# Side-chain replacements in a minibinder against Spiroplasma tRNA sulfurtransferase

The surface that this binder covered on Spiroplasma tRNA sulfurtransferase centred on a loop with exposed leucine and proline side chains and backbone groups available for hydrogen bonding. Helices flanked the loop, one presenting an arginine and another a mixture of isoleucine, asparagine and glutamate. All the structures and binding outcomes described here were computed, and none was measured.

Target sequence, possibly a single domain of the enzyme: MLSGGIDSPVAAFLIMKRGMNIEYLHFATPPHTTAEALQKVKTLVQKLNYYAGQNQQRLHVVNFSMLQHELMHITDASYRIIIMRRMFCRIANLLAKELKCQAIITGESLEQVASQTIESINTTNDVSTLPILRPVLCFDKNEIIDIAKQIDTYQTSILPFEDCYSLFVPKNPVTKPRIKQEEFQEKNSLILYKTLDIYKIYLKLGIFLI

Starting binder sequence: SRLDELRRRFDDAFDELAAAARASPSPDDRRVAAVFAQSVARGFRAAARGGPERVLELLIEELEAFVRYLRRRQRRQ

A model of the two together, with the target as the first chain:
């Protein structure tokens, strides 16, 4: 999974260095996310492609706007970002199976919000049937920044374009979520499950060979 | 076999995680270790059911890196 931040391009690079091929997945929320925000992600893929050798790499862009809209209707707003992460993981699992990928890669790290990150990891594991790799989980911020500068993604990553993630940050996020509470919130919105079935139909939005 | 070797390496690293967690005076570090242990064990079982050896190797390396992370935090505490 690729965002416009500093960490996910570094995670992708570390996995490519181990000889694995990468399929990129990005979530966009037009019209809230701009064409410049998408171009930022395309530029990051182009820079990472330098390290891919002769392997073809594709950027898959999912329009998350319908799920974003449904998430704003969840009664307990403090669970929105956790449910969003579970939905990202579900979509990633579906795409990865369709593409016959062997693992899902995230740029998650423990650096600043370790307790929230760990609880979120625990609650999202049950929605994936594939292994999830977190190559930068234990890296400190300086280690990640140093690699991002070495691979020439740092200056692109710090460009001031928002992804859909920032739109969901609740005022009081849950720091110790429980799986049963998350399932309860998800099941109270049958529209979320119907919208997820629609995303199975629209997973492939484009291929960017740069 | 290569799978048996990787499983032994995983088991060794998992035992080191348990030992590092038991040695930590911090309840938060013990909780973080327990959650991470569950996550990495689930991933290893999924990958062992026919996943490539490279994914198993990467999971083991993540586990070993987490043990080092806990030991560094323990020294600072």
């Amino acid at each position: 999974m690729l965002s416009g931040g500093i960490d996910s391009p570094v995670a992708a690079f570390l996995i490519m260095k181990r000889g694995m091929n990468i399929e990129y997945l990005h979530f966009a929320t037009p019209p809230h996310t701009t064409a410049e925000a998408l171009q930022k992600v395309k530029t990051l893929v182009q820079k990472l492609n330098y390290y891919a050798g002769q392997n073809q790499q594709r950027l898959h862009v999912v329009n998350f706007s319908m799920l974003q809209h449904e998430l704003m209707h969840i009664t307990d707003a403090s669970y929105r970002i956790i449910i969003m992460r579970r939905m990202f993981c579900r979509i990633a699992n579906l795409l990865a199976k369709e593409l016959k990928c062997q693992a899902i890669i995230t740029g998650e790290s423990l650096e600043q919000v370790a307790s929230q990150t760990i609880e979120s990891i625990n609650t999202t594991n049950d929605v994936s049937t594939l292994p999830i790799l977190r190559p930068v989980l234990c890296f400190d911020k300086n280690e990640i920044i140093d690699i991002a500068k070495q691979i020439d993604t740092y200056q692109t990553s710090i460009l001031p374009f928002e992804d859909c993630y920032s739109l969901f940050v609740p005022k009081n996020p849950v720091t110790k979520p429980r799986i049963k509470q998350e399932e309860f919130q998800e099941k109270n919105s049958l529209i979320l499950y119907k919208t997820l079935d629609i995303y199975k139909i629209y997973l492939k939005l484009g291929i960017f060979l740069i | 076999s290569r799978l048996d070797e990787l499983r032994r390496r995983f088991d060794d690293a998992f035992d080191e995680l348990a030992a590092a967690a038991r040695a930590s005076p911090s309840p938060d570090d013990r909780r973080v270790a327990a959650v991470f242990a569950q996550s990495v064990a689930r991933g290893f079982r999924a990958a062992a059911r026919g996943g490539p050896e490279r994914v198993l190797e990467l999971l083991i390396e993540e586990l070993e890196a987490f043990v080092r992370y806990l030991r560094r935090r323990q020294r600072r505490q």

The 77-residue binder engaged mainly through its second and third helices. On helix 2, Arg31 formed a salt bridge with target Glu119, while Ser39 and Arg42 supplied hydrogen bonds. On helix 3, Leu58, Leu59 and Glu62 gathered around target Leu133, and Glu61 paired with target Arg18. Each variant was made from the best binder so far, called the incumbent.

## Val32 to Thr and Tyr69 to Gln

Replacing Val32 with Thr and Tyr69 with Gln left the ranking about the same. Threonine, similar in shape to valine, still lay against target Ile118. Gln69 kept the tyrosine's contact with target Cys138 but lost Leu110, while binder Ala65 also came against Cys138. The starting design remained the incumbent.

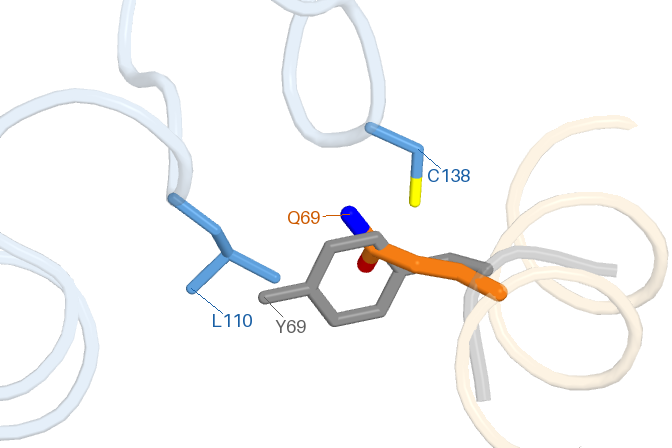
Tyr69 to Gln beside target Leu110 and Cys138, with the old side chain in gray, the new one in orange and target residues in blue. These views use one predicted model apiece and draw its polar contacts as dashes; the description keeps to bonds found in a majority of the models.

## Arg31 to His and Arg42 to Tyr

The variant carrying Arg31 to His and Arg42 to Tyr ranked lower than the incumbent. His31 only grazed target Glu119, ending the salt bridge. Tyr42 kept a hydrogen bond to the target backbone at Ser128 but lost the one at Asn125. Arginine's reach and charge may have mattered at either site.

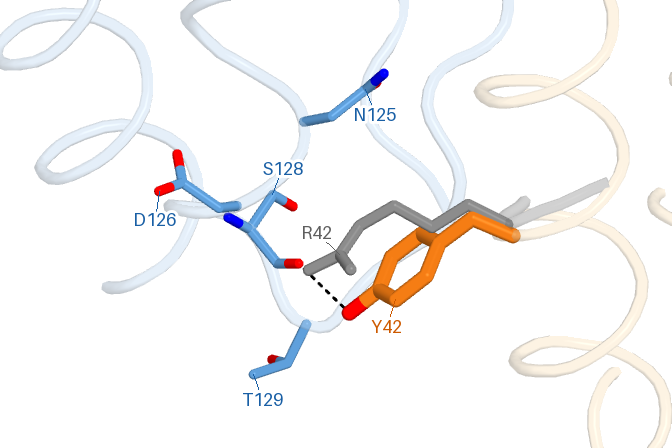
Arg42 to Tyr near target Asn125 and Ser128.

## Arg42 to His and Tyr69 to His

Predicted affinity was lower with Arg42 to His and Tyr69 to His. The shorter His42 held target Asn125 but not Ser128, whereas His69 preserved the tyrosine's contacts. Binder Ala46 also left target Pro131. New hydrogen bonds from helix 2 to target Asn122 apparently did not compensate.

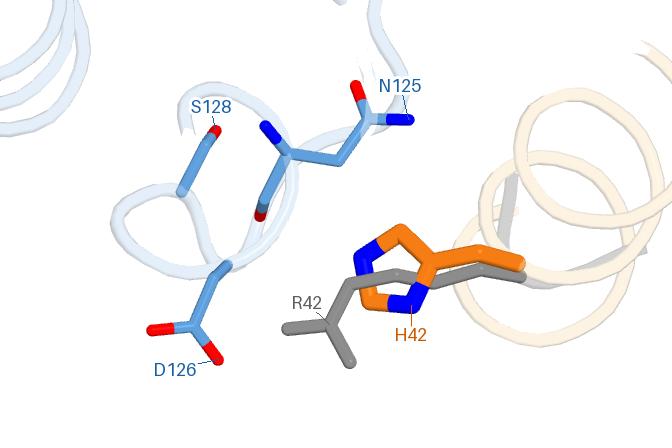
Arg42 to His near target Asn125, Asp126 and Ser128.

## Arg54 to Lys and Phe66 to Tyr

With Arg54 to Lys and Phe66 to Tyr, the variant scored about level with the incumbent and was not kept. Lys54 lost a hydrogen bond to the backbone of target Arg18 but still placed a positive charge near that arginine. Tyr66 touched target Leu110 and Cys138 as phenylalanine had, so the chemistry changed little.

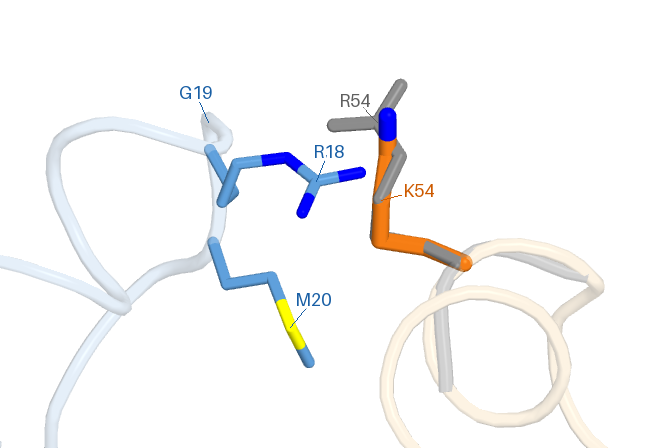
Arg54 to Lys beside target Arg18, Gly19 and Met20.

## Leu59 to Ile and Glu62 to Thr

The modelled interface deteriorated sharply with Leu59 to Ile and Glu62 to Thr. Ile59 still met target Leu133. Glu62 had stretched along target Leu133 and Arg134 and hydrogen-bonded to the latter's backbone, but the short threonine touched Leu137 instead. Binder Ser39 also lost its bond to Arg134, suggesting a poorer fit to the central loop.

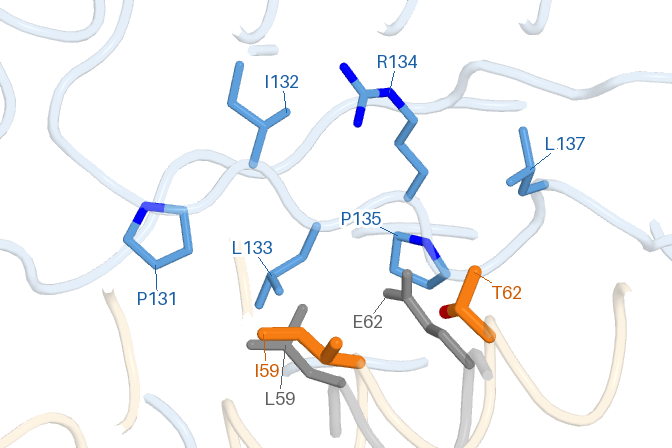
Leu59 to Ile and Glu62 to Thr along target Leu133, Arg134 and Leu137.

## Arg31 to His and Leu59 to Tyr

Combining Arg31 to His with Leu59 to Tyr gave a variant that scored far below the incumbent. The salt bridge to target Glu119 became a hydrogen bond, and Tyr59 spread from target Leu133 onto Pro131. Binder Ser39 and Arg42 lost hydrogen bonds, perhaps because the ring displaced helix 2, although binder Arg72 gained a salt bridge to target Asp140.

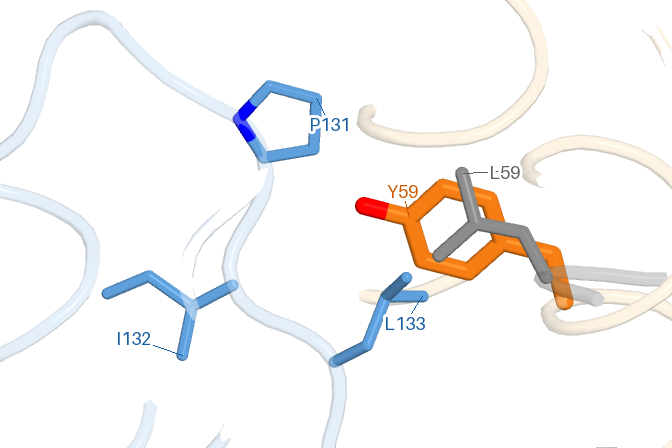
Leu59 to Tyr against target Pro131, Ile132 and Leu133.

## Leu59 to Phe and Arg72 to Tyr

Together, Leu59 to Phe and Arg72 to Tyr were predicted to diminish binding greatly. Phe59 added contacts with target Pro131 and Ile132, but binder Val55 lost Pro131 and binder Val35 lost target Asn122. Position 72 had little contact before or after. The larger ring may have gained its contacts at its neighbours' expense.

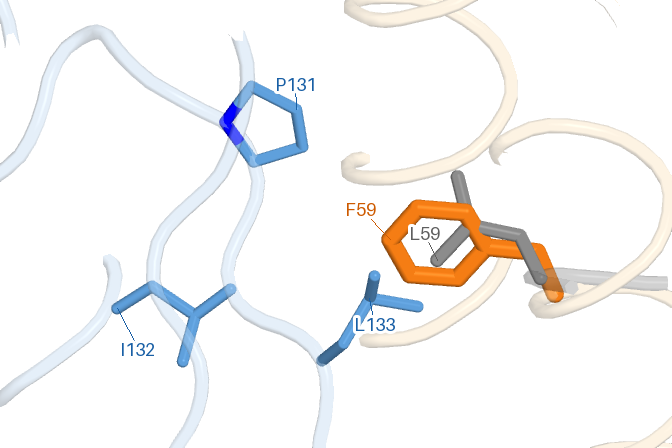
Leu59 to Phe against target Pro131, Ile132 and Leu133.

## Ser39 to His and Tyr69 to Leu

The variant with Ser39 to His and Tyr69 to Leu ranked lower. His39 retained hydrogen bonds to target Asn125 and Arg134, while Leu69 lost target Leu110, as glutamine had in a variant that ranked level. Binder Ala46 and Glu62 also lost contacts with the central loop, possibly because histidine needed more room than serine.

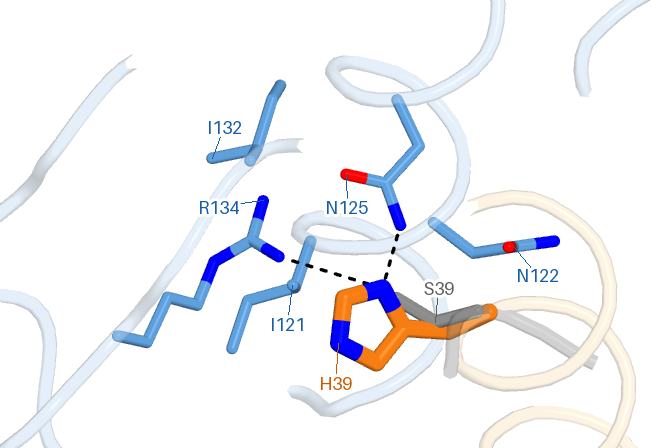
Ser39 to His among target Asn122, Asn125 and Arg134.

## Gln38 to Leu and Pro52 to Tyr

The variant with Gln38 to Leu and Pro52 to Tyr ranked higher and became the incumbent. Gln38 had made no lasting contact, whereas leucine rested against target Asn125. In the binder's loop, Tyr52 met target Gln102 as proline had, and binder Val32 gained target Leu110. Additional packing plausibly helped, although neither replacement was tested alone.

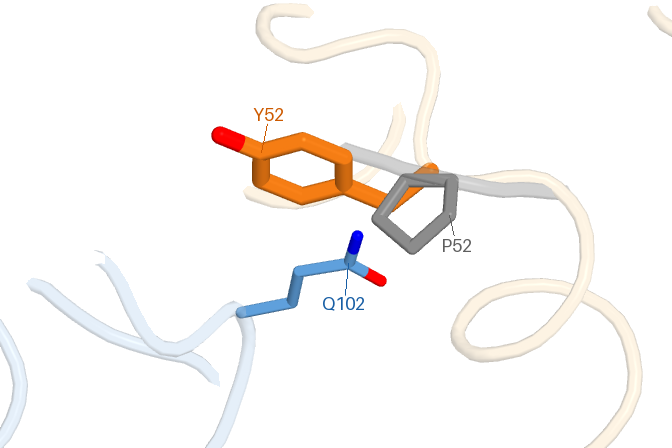
Pro52 to Tyr beside target Gln102.

## Arg31 to Pro and Leu58 to Tyr

Predicted affinity fell far below that of the new incumbent with Arg31 to Pro and Leu58 to Tyr. Tyr58 kept leucine's partners and added target Pro135, but Pro31 gave up the salt bridge to target Glu119. Proline also lacks a backbone amide hydrogen and may have disturbed helix 2.

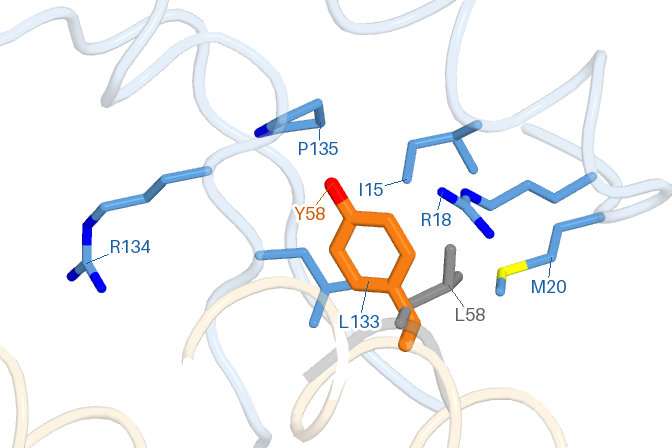
Leu58 to Tyr among target Ile15, Arg18, Leu133 and Pro135.

## Val55 to Ile and Phe66 to Pro

Changing Val55 to Ile and Phe66 to Pro made the modelled interface deteriorate severely. Ile55 traded target Ala103 for Met20 and Gln102, and Pro66 kept target Cys138 but lost Leu110. These shifts were modest, so distortion of helix 3 by proline was a plausible cause.

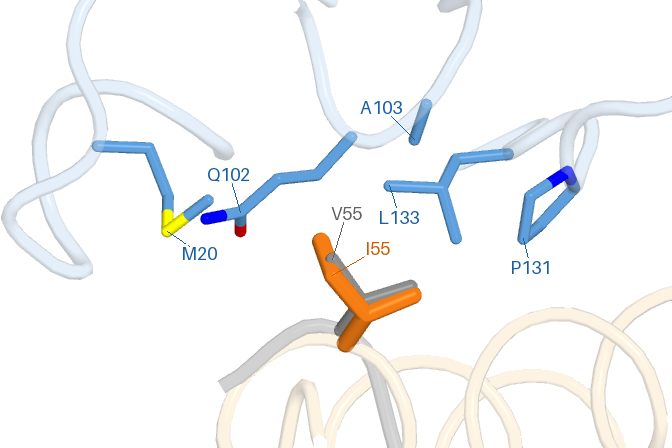
Val55 to Ile among target Met20, Gln102, Ala103 and Pro131.

## Leu58 to Phe and Phe66 to Met

Leu58 to Phe with Phe66 to Met left predicted affinity essentially unchanged, and the incumbent stayed. Phe58 added target Pro135 to leucine's contacts, while Met66 touched target Cys138 but not Leu110. Gains and losses may have cancelled, and position 58 appeared able to hold an aromatic ring.

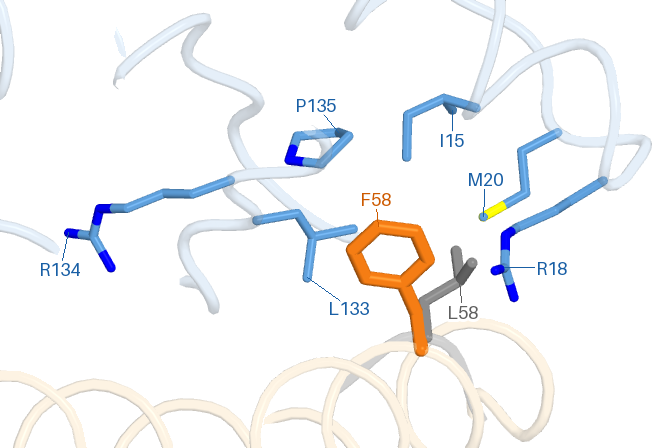
Leu58 to Phe among target Ile15, Arg18, Leu133 and Pro135.

## Glu61 to Thr and Glu62 to Asp

A variant bearing Glu61 to Thr and Glu62 to Asp scored below the incumbent. Neutral Thr61 offered target Arg18 a hydrogen bond in place of a salt bridge. Asp62 retained the bond to the backbone of target Arg134 but, being a methylene shorter, no longer lay along Leu133 and Arg134. Either lost charge or lost length could have been responsible.

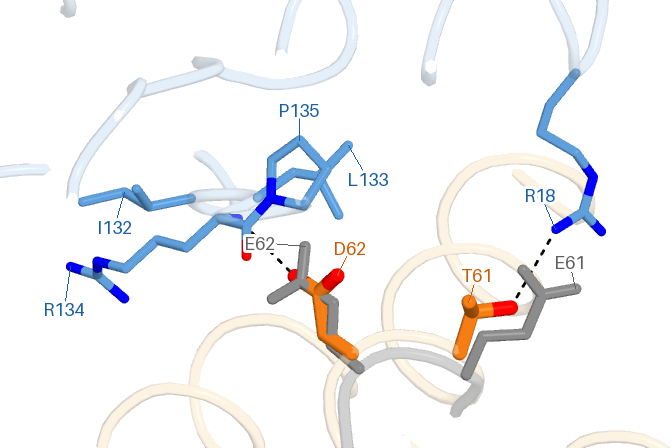
Glu61 to Thr and Glu62 to Asp near target Arg18, Leu133 and Arg134.

## Glu62 to Lys and Arg72 to Lys

The replacements Glu62 to Lys and Arg72 to Lys were predicted to diminish binding sharply. Lys62 left target Leu133 and Arg134 for Pro135, while position 72 lost only a glancing contact with target Cys138. Lysine's charged amine cannot accept a hydrogen bond as a carboxylate does, which probably made it a poor match for the Arg134 backbone.

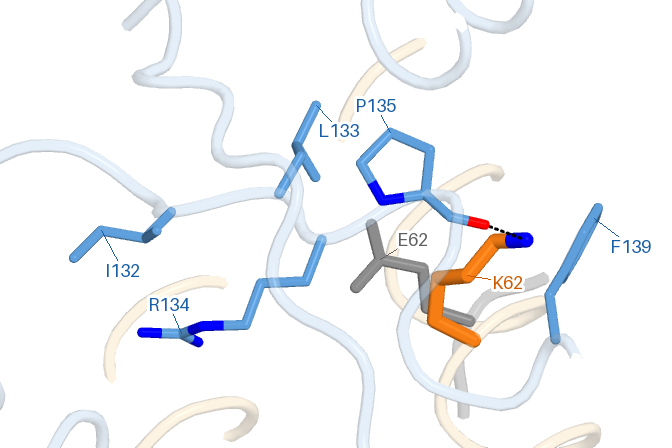
Glu62 to Lys beside target Leu133, Arg134 and Pro135.

## Arg54 to Leu and Phe66 to Met

The replacements Arg54 to Leu and Phe66 to Met were predicted to boost binding, and both passed into the incumbent. Leu54 gave up a hydrogen bond to the backbone of target Arg18 and settled against that residue and Met20, while binder Glu57 gained a salt bridge to Arg18. Met66 kept target Leu110 and Cys138. Removing a positive charge near the target arginine, which the earlier lysine had not done, may have helped, but its effect was not isolated.

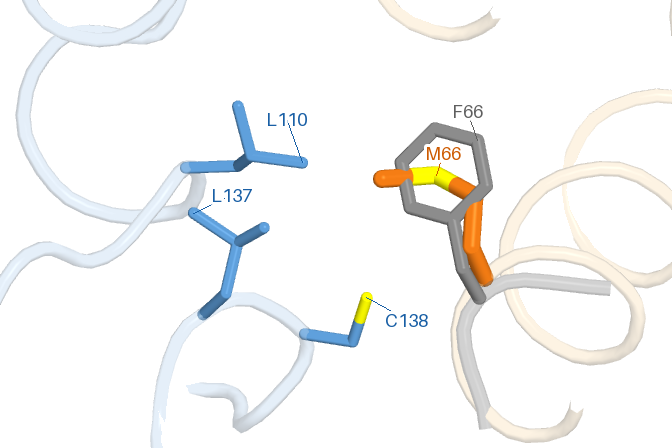
Phe66 to Met beside target Leu110, Leu137 and Cys138.

## Ser39 to Met and Glu61 to Pro

With Ser39 to Met and Glu61 to Pro, the variant ranked lower than the updated incumbent. Met39 exchanged a hydrogen bond to target Arg134 for packing against Ile118, Asn122 and Arg134, and binder Leu38 lost target Asn125. Pro61 removed a salt bridge to target Arg18 and may also have strained helix 3.

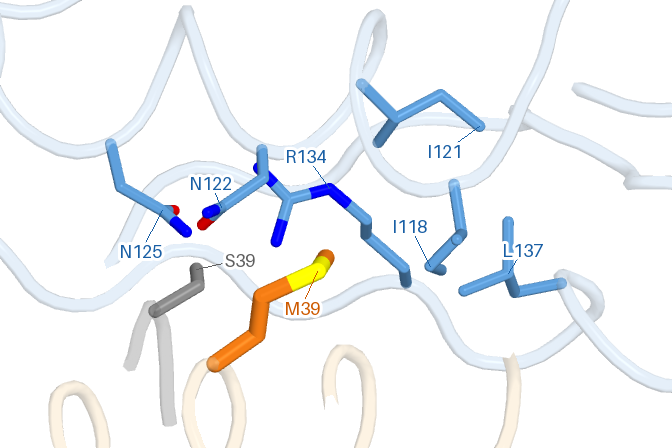
Ser39 to Met among target Ile118, Asn122 and Arg134.

## Gly43 to Glu and Glu61 to Gln

Gly43 to Glu paired with Glu61 to Gln scored far below the incumbent. The variant could not be placed reliably on the target, so its contacts were unknown. Gly43 had just brushed target Pro131, where glutamate may not have fitted, and Gln61 lacked the charge that had paired with target Arg18.

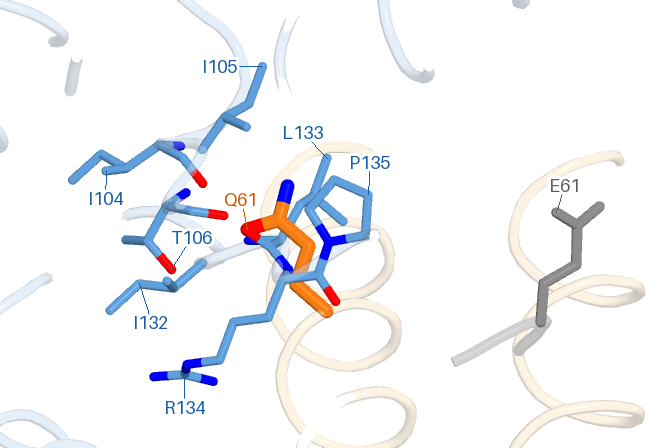
Glu61 to Gln, with the variant superimposed on the earlier design's pose and target residues including Leu133, Arg134 and Pro135.

## Val35 to Tyr and Leu59 to Phe

The modelled interface deteriorated with Val35 to Tyr and Leu59 to Phe. Tyr35 met target Ile118 and Glu119 in place of Ile121 and Asn122. Phe59 again extended to target Pro131 and Ile132, and binder Val55 again lost Pro131, consistent with crowding at the central loop.

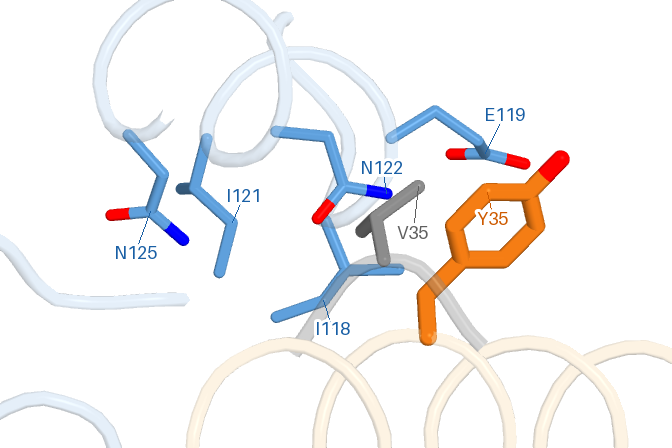
Val35 to Tyr among target Ile118, Glu119, Ile121 and Asn122.

## The design with Leu38, Tyr52, Leu54 and Met66

The best design combined Gln38 to Leu, Pro52 to Tyr, Arg54 to Leu and Phe66 to Met. It ranked far higher than the starting binder, and its interface was predicted with confidence.

Final binder sequence: SRLDELRRRFDDAFDELAAAARASPSPDDRRVAAVFALSVARGFRAAARGGYELVLELLIEELEAMVRYLRRRQRRQ

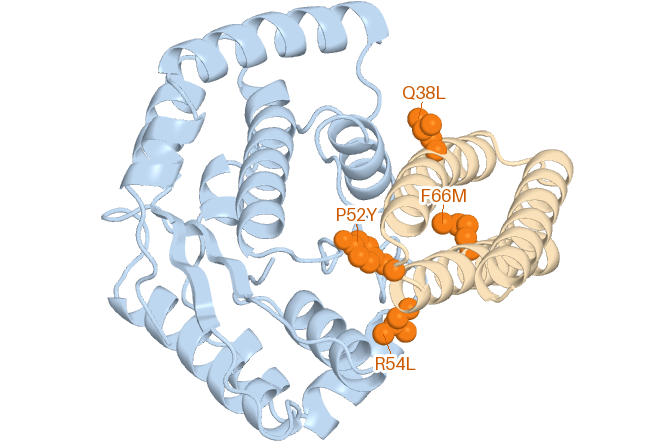
The final complex, with the target in pale blue, the binder in pale orange and side chains that differ from the start as orange spheres.

## What the target wanted from a binder

Because replacements came in pairs, preferences at single positions remained inferences. At the central loop, the predictions favoured binder Leu59 against target Leu133, a full-length Glu62 reaching the backbone of target Arg134, and a small, polar Ser39. Around these, they favoured binder Arg31 and Glu61 opposite target Glu119 and Arg18, respectively, and binder Arg42 bonded to the target backbone at Asn125.

The predicted gains came outside this core, with binder Leu38 and Tyr52 against target Asn125 and Gln102, and with nonpolar binder Leu54 near target Arg18 together with Met66 on target Leu110 and Cys138. Binder positions 32, 58, 66 and 69 tolerated some variation. The predictions disfavoured variants with proline in the contacting helices, an aromatic or beta-branched residue at 59, a shorter or positive side chain at 62, added bulk at 35, 39 or 43, or lost charge at 31, 42 or 61.